Biochemist: The target is an EthD domain-containing protein from Nocardioides, and the binder is a nanobody.

The target sequence is: MFTVTFVLHEKSGSDRSEALQYWRTTHADVVRRVPGVAHYVQQHALGAPEGEPPFLGVASLSFADEAAFGVAAGSEEFAAAVADVANFADADRLPTAFTEDVVIVG

The starting nanobody is: EVQLVESGGGQVETGGSLRLSCQASGSTFKILLMAWFRQRPGKEREFVATIFGIGFLTTYGSSVKGRFTISRDNAKSTVYLQMNSLKPEDTAVYYCYALGGRSRSWGQGTQVTVSS

A model of the two together, with the target as the first chain:
Amino acid sequence: MFTVTFVLHEKSGSDRSEALQYWRTTHADVVRRVPGVAHYVQQHALGAPEGEPPFLGVASLSFADEAAFGVAAGSEEFAAAVADVANFADADRLPTAFTEDVVIVG
Amino acid sequence: EVQLVESGGGQVETGGSLRLSCQASGSTFKILLMAWFRQRPGKEREFVATIFGIGFLTTYGSSVKGRFTISRDNAKSTVYLQMNSLKPEDTAVYYCYALGGRSRSWGQGTQVTVSS
């Protein structure tokens, strides 16, 4: 599996509950159209030990291999998904990495 | 908005090499990835290579892996495609692509012709 992971941050002045609802519903539908996605997970930040959570949440999209990701990355659907982030999260703060799941306890 | 300008295309014999360049300008902040695509005669546009973030993570289409290398010079806002061991099947218009947080951009394309 080849995974791209995004850390999403709250927009200044936005309602967190509304952002999470949009992400779970409208944005999820946008991501469903991306070709070749084998696995898509949203991790919603529910709180933090102190103060506000440091991020809105984390999204992971997994593909069968690097080539499958490359095809998706150039698709209109992937571009639309990335552009849609601005509707519920801070598009200027979108740290991104390729990640690998190392399952210790299943 | 990011503007992309490709260069380095041309004519080369089978087995030869070319290096394509793509210079990004405009509002280049927060480019997530840059990529090369190509359109072969009579075919749909297809994926060639991507370079992600600041350049350490790259992916390739199966038909070019091992022959093509994508790289990035962040100081010049330029992405390169080193194309080695070229085949007639690599004849195409090569397009540079950039994806940022708010928009995507395509270059105008540069012709690569590989003769027998």

Where do they meet?

Structural biologist: The target site combines a helical stretch from Glu66 to Ala86, strand residues including Phe2, Thr96 and Phe98, and a loop carrying Ala91 and Asp92. All structures and effects here come from computational prediction, not measurement. Numbering runs sequentially along each chain, without an antibody scheme.

Biochemist: What does the binder's CDR2 mutation Thr59Phe do?

Structural biologist: Thr59 rests against target Phe2 and Glu66. The mutant is a poorer predicted binder, so threonine stays. No reliable pose emerges, though the ring may be too bulky here.

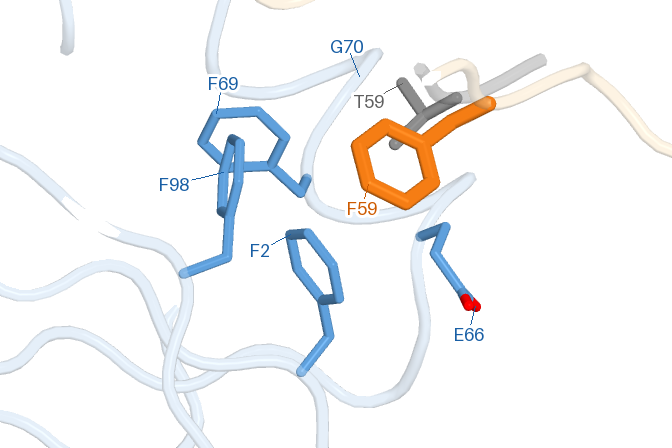
Thr59Phe, with the old side chain gray, the new one orange, and target residues including Phe2 and Glu66 blue. In every panel, a dashed line is a polar contact in that particular model; the discussion ignores those that don't recur across predictions.

Biochemist: And Gly101Leu, in CDR3?

Structural biologist: Gly101 only grazes target Val82, Ala83 and Ala91. Predicted affinity is about the same, and the mutation is not kept. Leucine settles against target Ala91, apparently adding little.

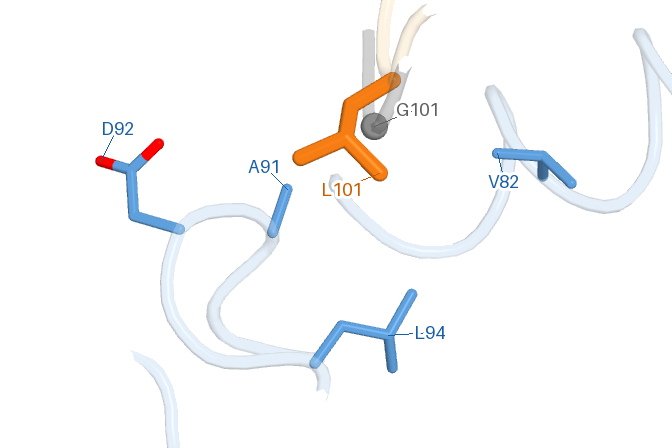
Gly101Leu with target Val82, Ala91, Asp92 and Leu94.

Biochemist: What about Tyr97Gly, also in CDR3?

Structural biologist: Tyr97 lies against target Gly74. This design is expected to be a much weaker binder and is dropped. It cannot be placed with confidence. Glycine leaves a helix's backbone exposed, and the tyrosine ring probably covers that flat spot on the target.

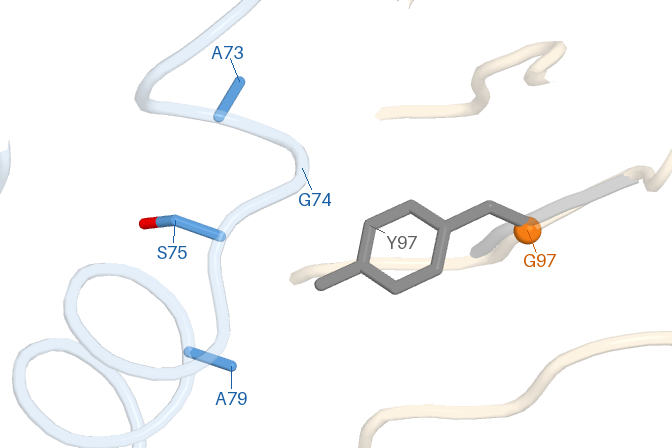
Tyr97Gly laid onto the earlier design's pose, with target Ala73 and Gly74.

Biochemist: How does the combination of Leu57Tyr, Gly101Arg and Arg102Tyr fare?

Structural biologist: Leu57 in CDR2 touches target Phe98. In CDR3, Gly101 skims target Val82, Ala83 and Ala91, while Arg102 hardly reaches target Ala83, Ala86 and Asp92. Together the mutations are predicted to improve binding, and this becomes the current lead.

Tyr57 spans target Phe2 and Phe98, and Arg101 hydrogen-bonds to the backbone of target Leu94. Tyr102 covers target Ala86 and Ala91 and hydrogen-bonds to Asp92, while the binder's Tyr97 picks up target Ala73. Tyrosine plausibly suits nonpolar patches with polar edges, but this design cannot credit any one mutation.

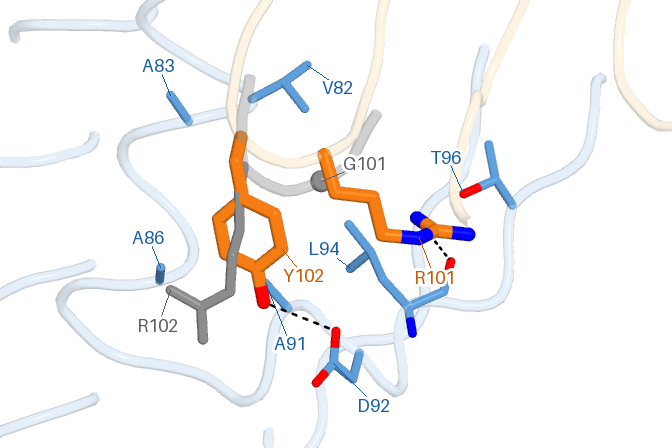
Arg102Tyr and Gly101Arg with target residues including Ala86, Ala91, Asp92 and Leu94.

Biochemist: What happens with Arg104Gln in that lead's CDR3?

Structural biologist: Arg104 forms a salt bridge with target Glu76 and touches Ala79. Predicted affinity is lower, so arginine stays. Glutamine still touches target Ala79 but cannot pair charges, which likely explains the drop. The backbone bond made by the binder's Arg101 also disappears.

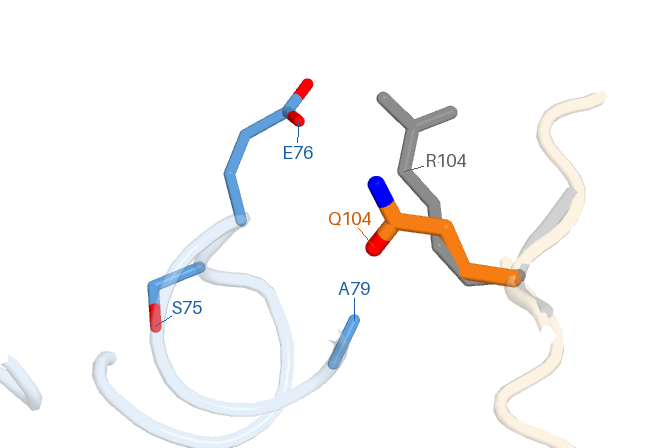
Arg104Gln with target Ser75, Glu76 and Ala79.

Biochemist: And Tyr57Glu?

Structural biologist: Tyr57 lies across target Phe2 and Phe98. The mutation is expected to hurt and is set aside. Glutamate retains target Phe98 but not Phe2. The binder's Arg101 loses its backbone bond, although its Thr59 gains target Phe98 and its Arg104 leans on target Glu76. An acid probably sits badly on an aromatic patch near target Glu66.

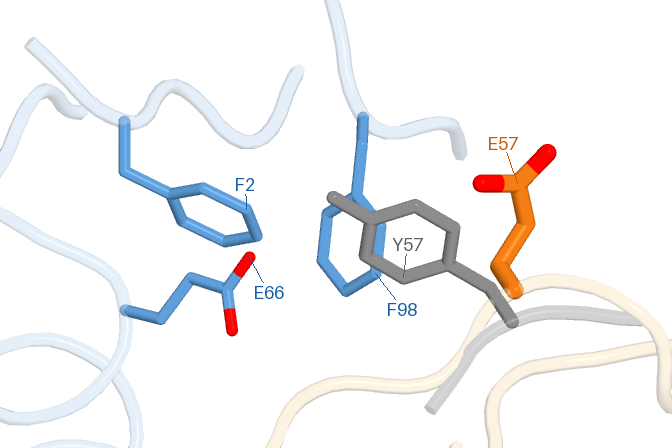
Tyr57Glu with target Phe2, Glu66 and Phe98.

Biochemist: What does Thr59Lys do?

Structural biologist: Thr59 contacts target Phe2 and Glu66. Lysine makes a far poorer predicted binder, so the current lead stands. There is no dependable pose to inspect. Perhaps a long side chain fits badly, even with an opposite charge nearby.

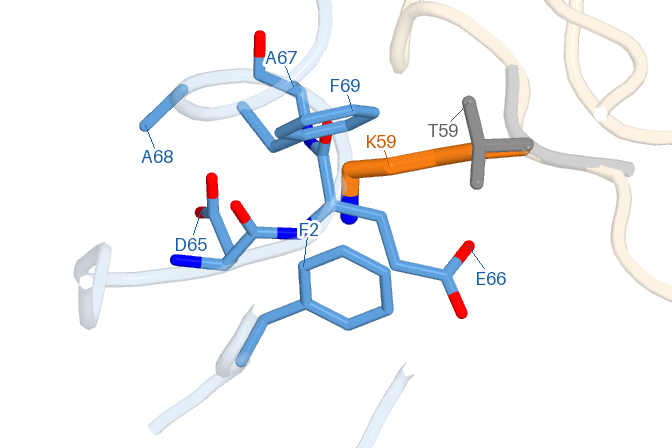
Thr59Lys laid onto the earlier design's pose, with target residues including Phe2, Asp65 and Glu66.

Biochemist: How about Phe52Met, in CDR2?

Structural biologist: Phe52 sits on target Thr96 and Phe98. This design is expected to be a stronger binder and becomes the current lead. Methionine keeps those contacts and adds target Ala97, perhaps because a flexible chain follows the strand more closely. The binder's Arg101 loses its backbone bond here too, so that bond seems dispensable.

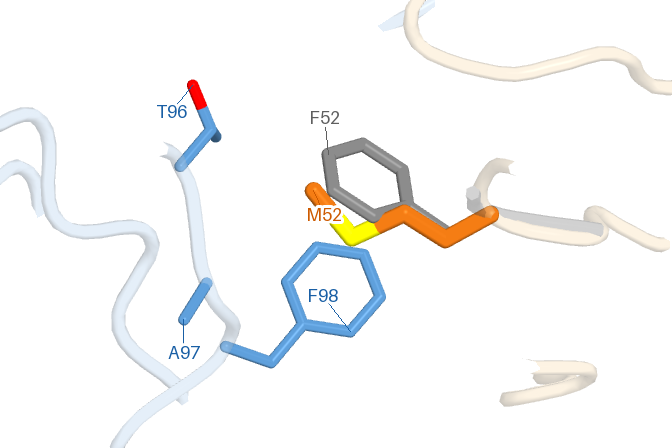
Phe52Met with target Thr96, Ala97 and Phe98.

Biochemist: With Met52 in place, what does Thr59Phe do?

Structural biologist: Here Thr59 touches target Glu66. The mutation is predicted to impair binding and is not kept. The ring reaches target Phe2, Glu66, Phe69 and Phe98, but the binder's framework Phe47 loses target Ala67. Accommodating the ring may disturb neighboring packing.

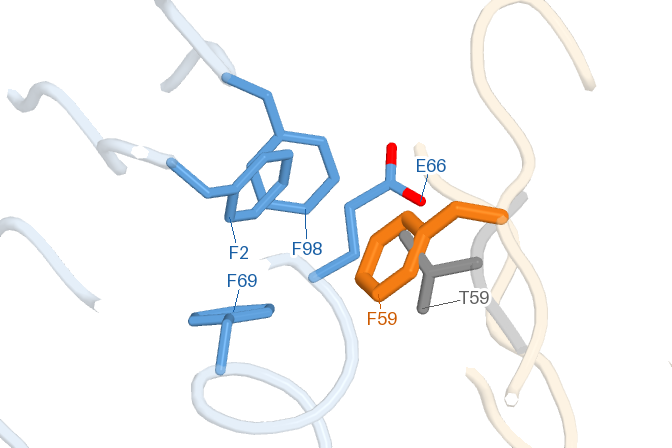
Thr59Phe with target Phe2, Glu66, Phe69 and Phe98.

Biochemist: And Tyr102Lys?

Structural biologist: Tyr102 covers target Ala86 and Ala91 and hydrogen-bonds to Asp92. Predicted affinity is lower with lysine, so tyrosine remains. Lysine merely brushes target Ala83. Losing the ring's packing and hydrogen bond probably outweighs the packing that the binder's Arg104 gains with target Glu76.

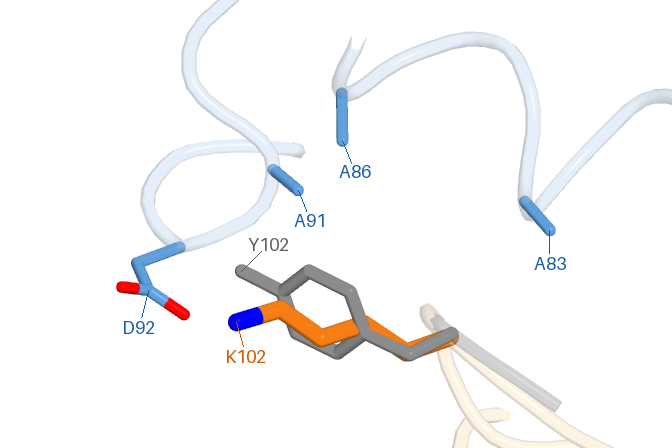
Tyr102Lys with target Ala83, Ala86, Ala91 and Asp92.

Biochemist: What comes of Tyr97Gln?

Structural biologist: Tyr97 rests on target Ala73 and Gly74 and hydrogen-bonds to that alanine's backbone. The mutation is expected to hurt badly and is discarded. No trustworthy pose results. Since glycine also fares badly, the broad ring seems important, and a polar side chain alone does not appear to replace it.

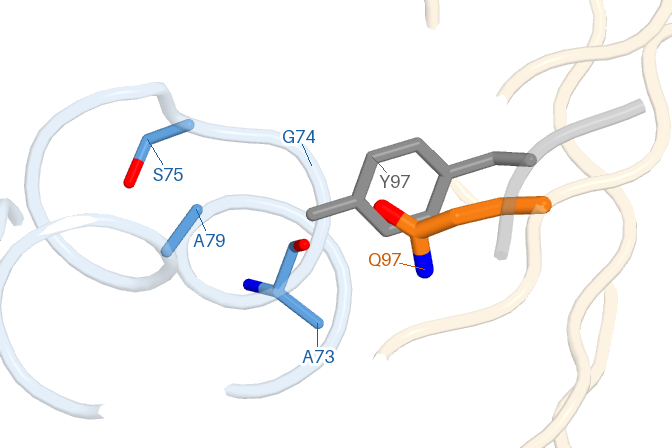
Tyr97Gln laid onto the earlier design's pose, with target Ala73 and Gly74.

Biochemist: What about Leu32Met, in CDR1?

Structural biologist: Leu32 makes only glancing contact with target Val82 and Thr96. Predicted binding is essentially unchanged, and leucine stays. Methionine meets target Phe6 and Thr96, but that packing brings no evident benefit.

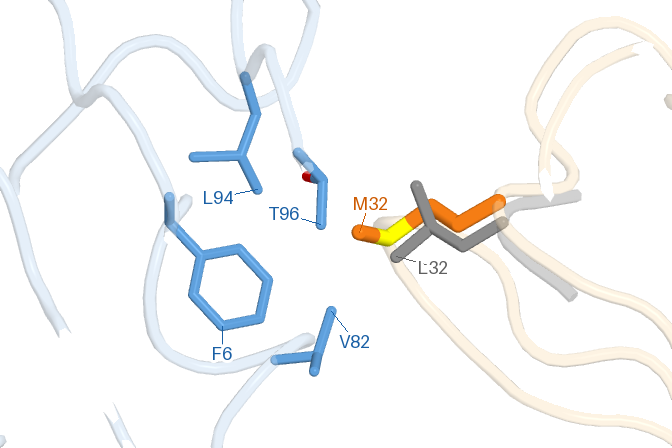
Leu32Met with target Phe6, Val82, Leu94 and Thr96.

Biochemist: And Met52Val?

Structural biologist: Met52 runs along target Thr96, Ala97 and Phe98. The valine design is expected to be a weaker binder, so methionine is retained. Valine touches only target Phe98 and is probably too short to follow the strand.

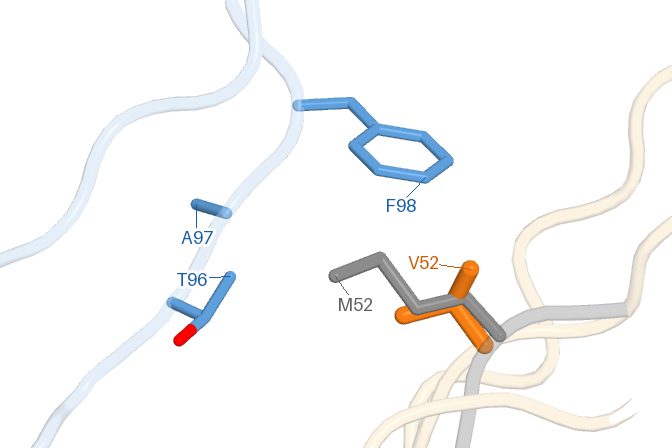
Met52Val with target Thr96, Ala97 and Phe98.

Biochemist: Tyr57Leu restores the starting residue. What follows?

Structural biologist: In the current lead, Tyr57 contacts target Phe2 and Phe98 and hydrogen-bonds to Glu66. The reversion is a poorer predicted binder and is dropped. Leucine holds only target Phe98. Elsewhere, the binder's Lys65 gains a salt bridge to target Glu66, and its Arg104 gains packing with target Glu76 and a hydrogen bond to the backbone of Gly74. These apparently do not compensate, which supports a contribution from Tyr57 itself.

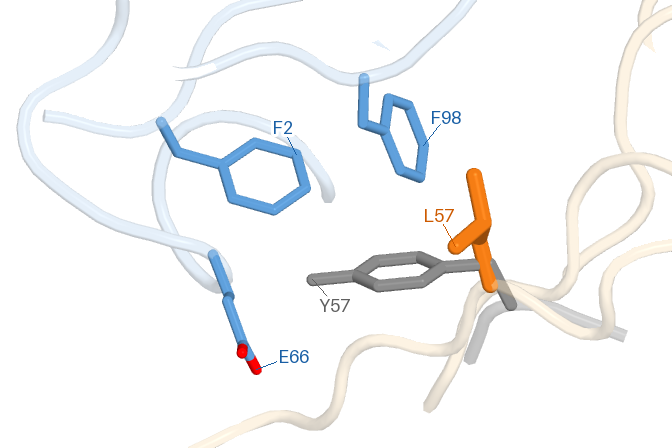
Tyr57Leu with target Phe2, Glu66 and Phe98.

Biochemist: What does Lys30Thr do in CDR1?

Structural biologist: Lys30 bonds to the backbone of target Asp92 in the starting design, but now scarcely touches that residue. Predicted affinity is higher with threonine, making this the current lead. Thr30 has no consistent target contact, while the binder's Tyr57 and Arg104 gain packing with target Glu66 and Glu76, respectively. The effect may be indirect, as the local contacts do not explain it.

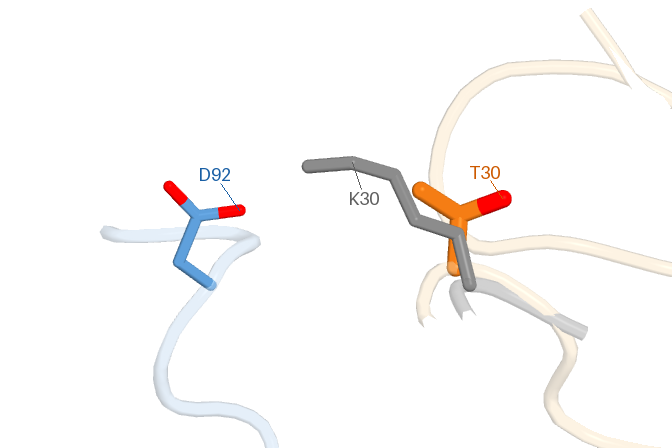
Lys30Thr with target Asp92.

Biochemist: And Thr59Phe on this background?

Structural biologist: Thr59 sits against target Phe2 and Glu66. The mutation is predicted to impair binding severely, so threonine stays. Phenylalanine contacts target Phe2, Glu66, Phe69 and Phe98, but the binder's Tyr57 loses its packing with target Glu66. Crowding is again plausible, although the contacts do not account for the size of the drop.

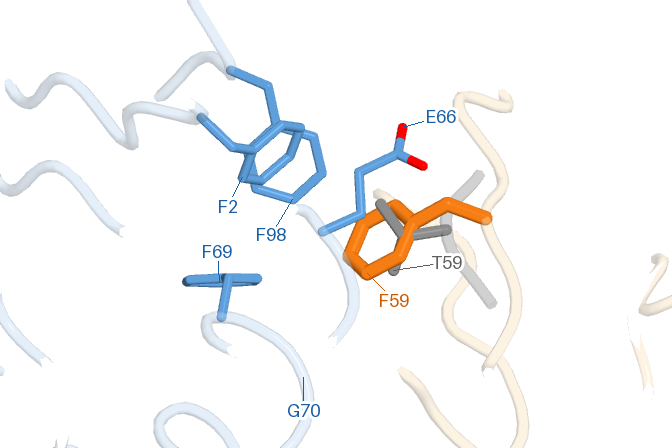
Thr59Phe with target Phe2, Glu66, Phe69, Gly70 and Phe98.

Biochemist: Which design is best overall?

Structural biologist: The one carrying Lys30Thr, Phe52Met, Leu57Tyr, Gly101Arg and Arg102Tyr. It is a far better predicted binder than the start, with a confidently modelled interface.

Its sequence is: EVQLVESGGGQVETGGSLRLSCQASGSTFTILLMAWFRQRPGKEREFVATIMGIGFYTTYGSSVKGRFTISRDNAKSTVYLQMNSLKPEDTAVYYCYALGRYSRSWGQGTQVTVSS

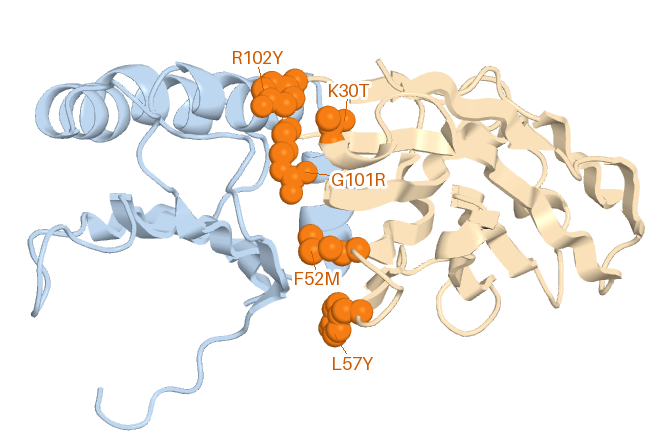
The whole final complex, with the target pale blue, the binder pale orange, and side chains that differ from the start as orange spheres.

Biochemist: So what does this target want from a binder?

Structural biologist: The predictions favor broad side chains over the target's small helical residues. The binder's Tyr97 covers target Ala73 and Gly74, and its Tyr102 covers target Ala86 and the loop's Ala91, with each tyrosine adding a hydrogen bond. The binder's Leu33, Phe37, Phe47 and Leu99 also line the helical surface, though no mutation tests them.

On the strand side, the predictions favor flexible methionine at binder position 52 and tyrosine at 57, which links target Phe2, Phe98 and Glu66. They also prefer compact threonine at binder position 59, positively charged arginine at 104 facing target Glu76, and, for unclear reasons, threonine at 30. The binder's Arg101 is carried along with no separate evidence of benefit.

The binder changes expected to hurt are phenylalanine or lysine at 59, valine at 52, glutamine at 104, and loss of the tyrosine at 57, 102 or especially 97. As Thr59Phe shows, touching more of the target does not by itself raise predicted affinity.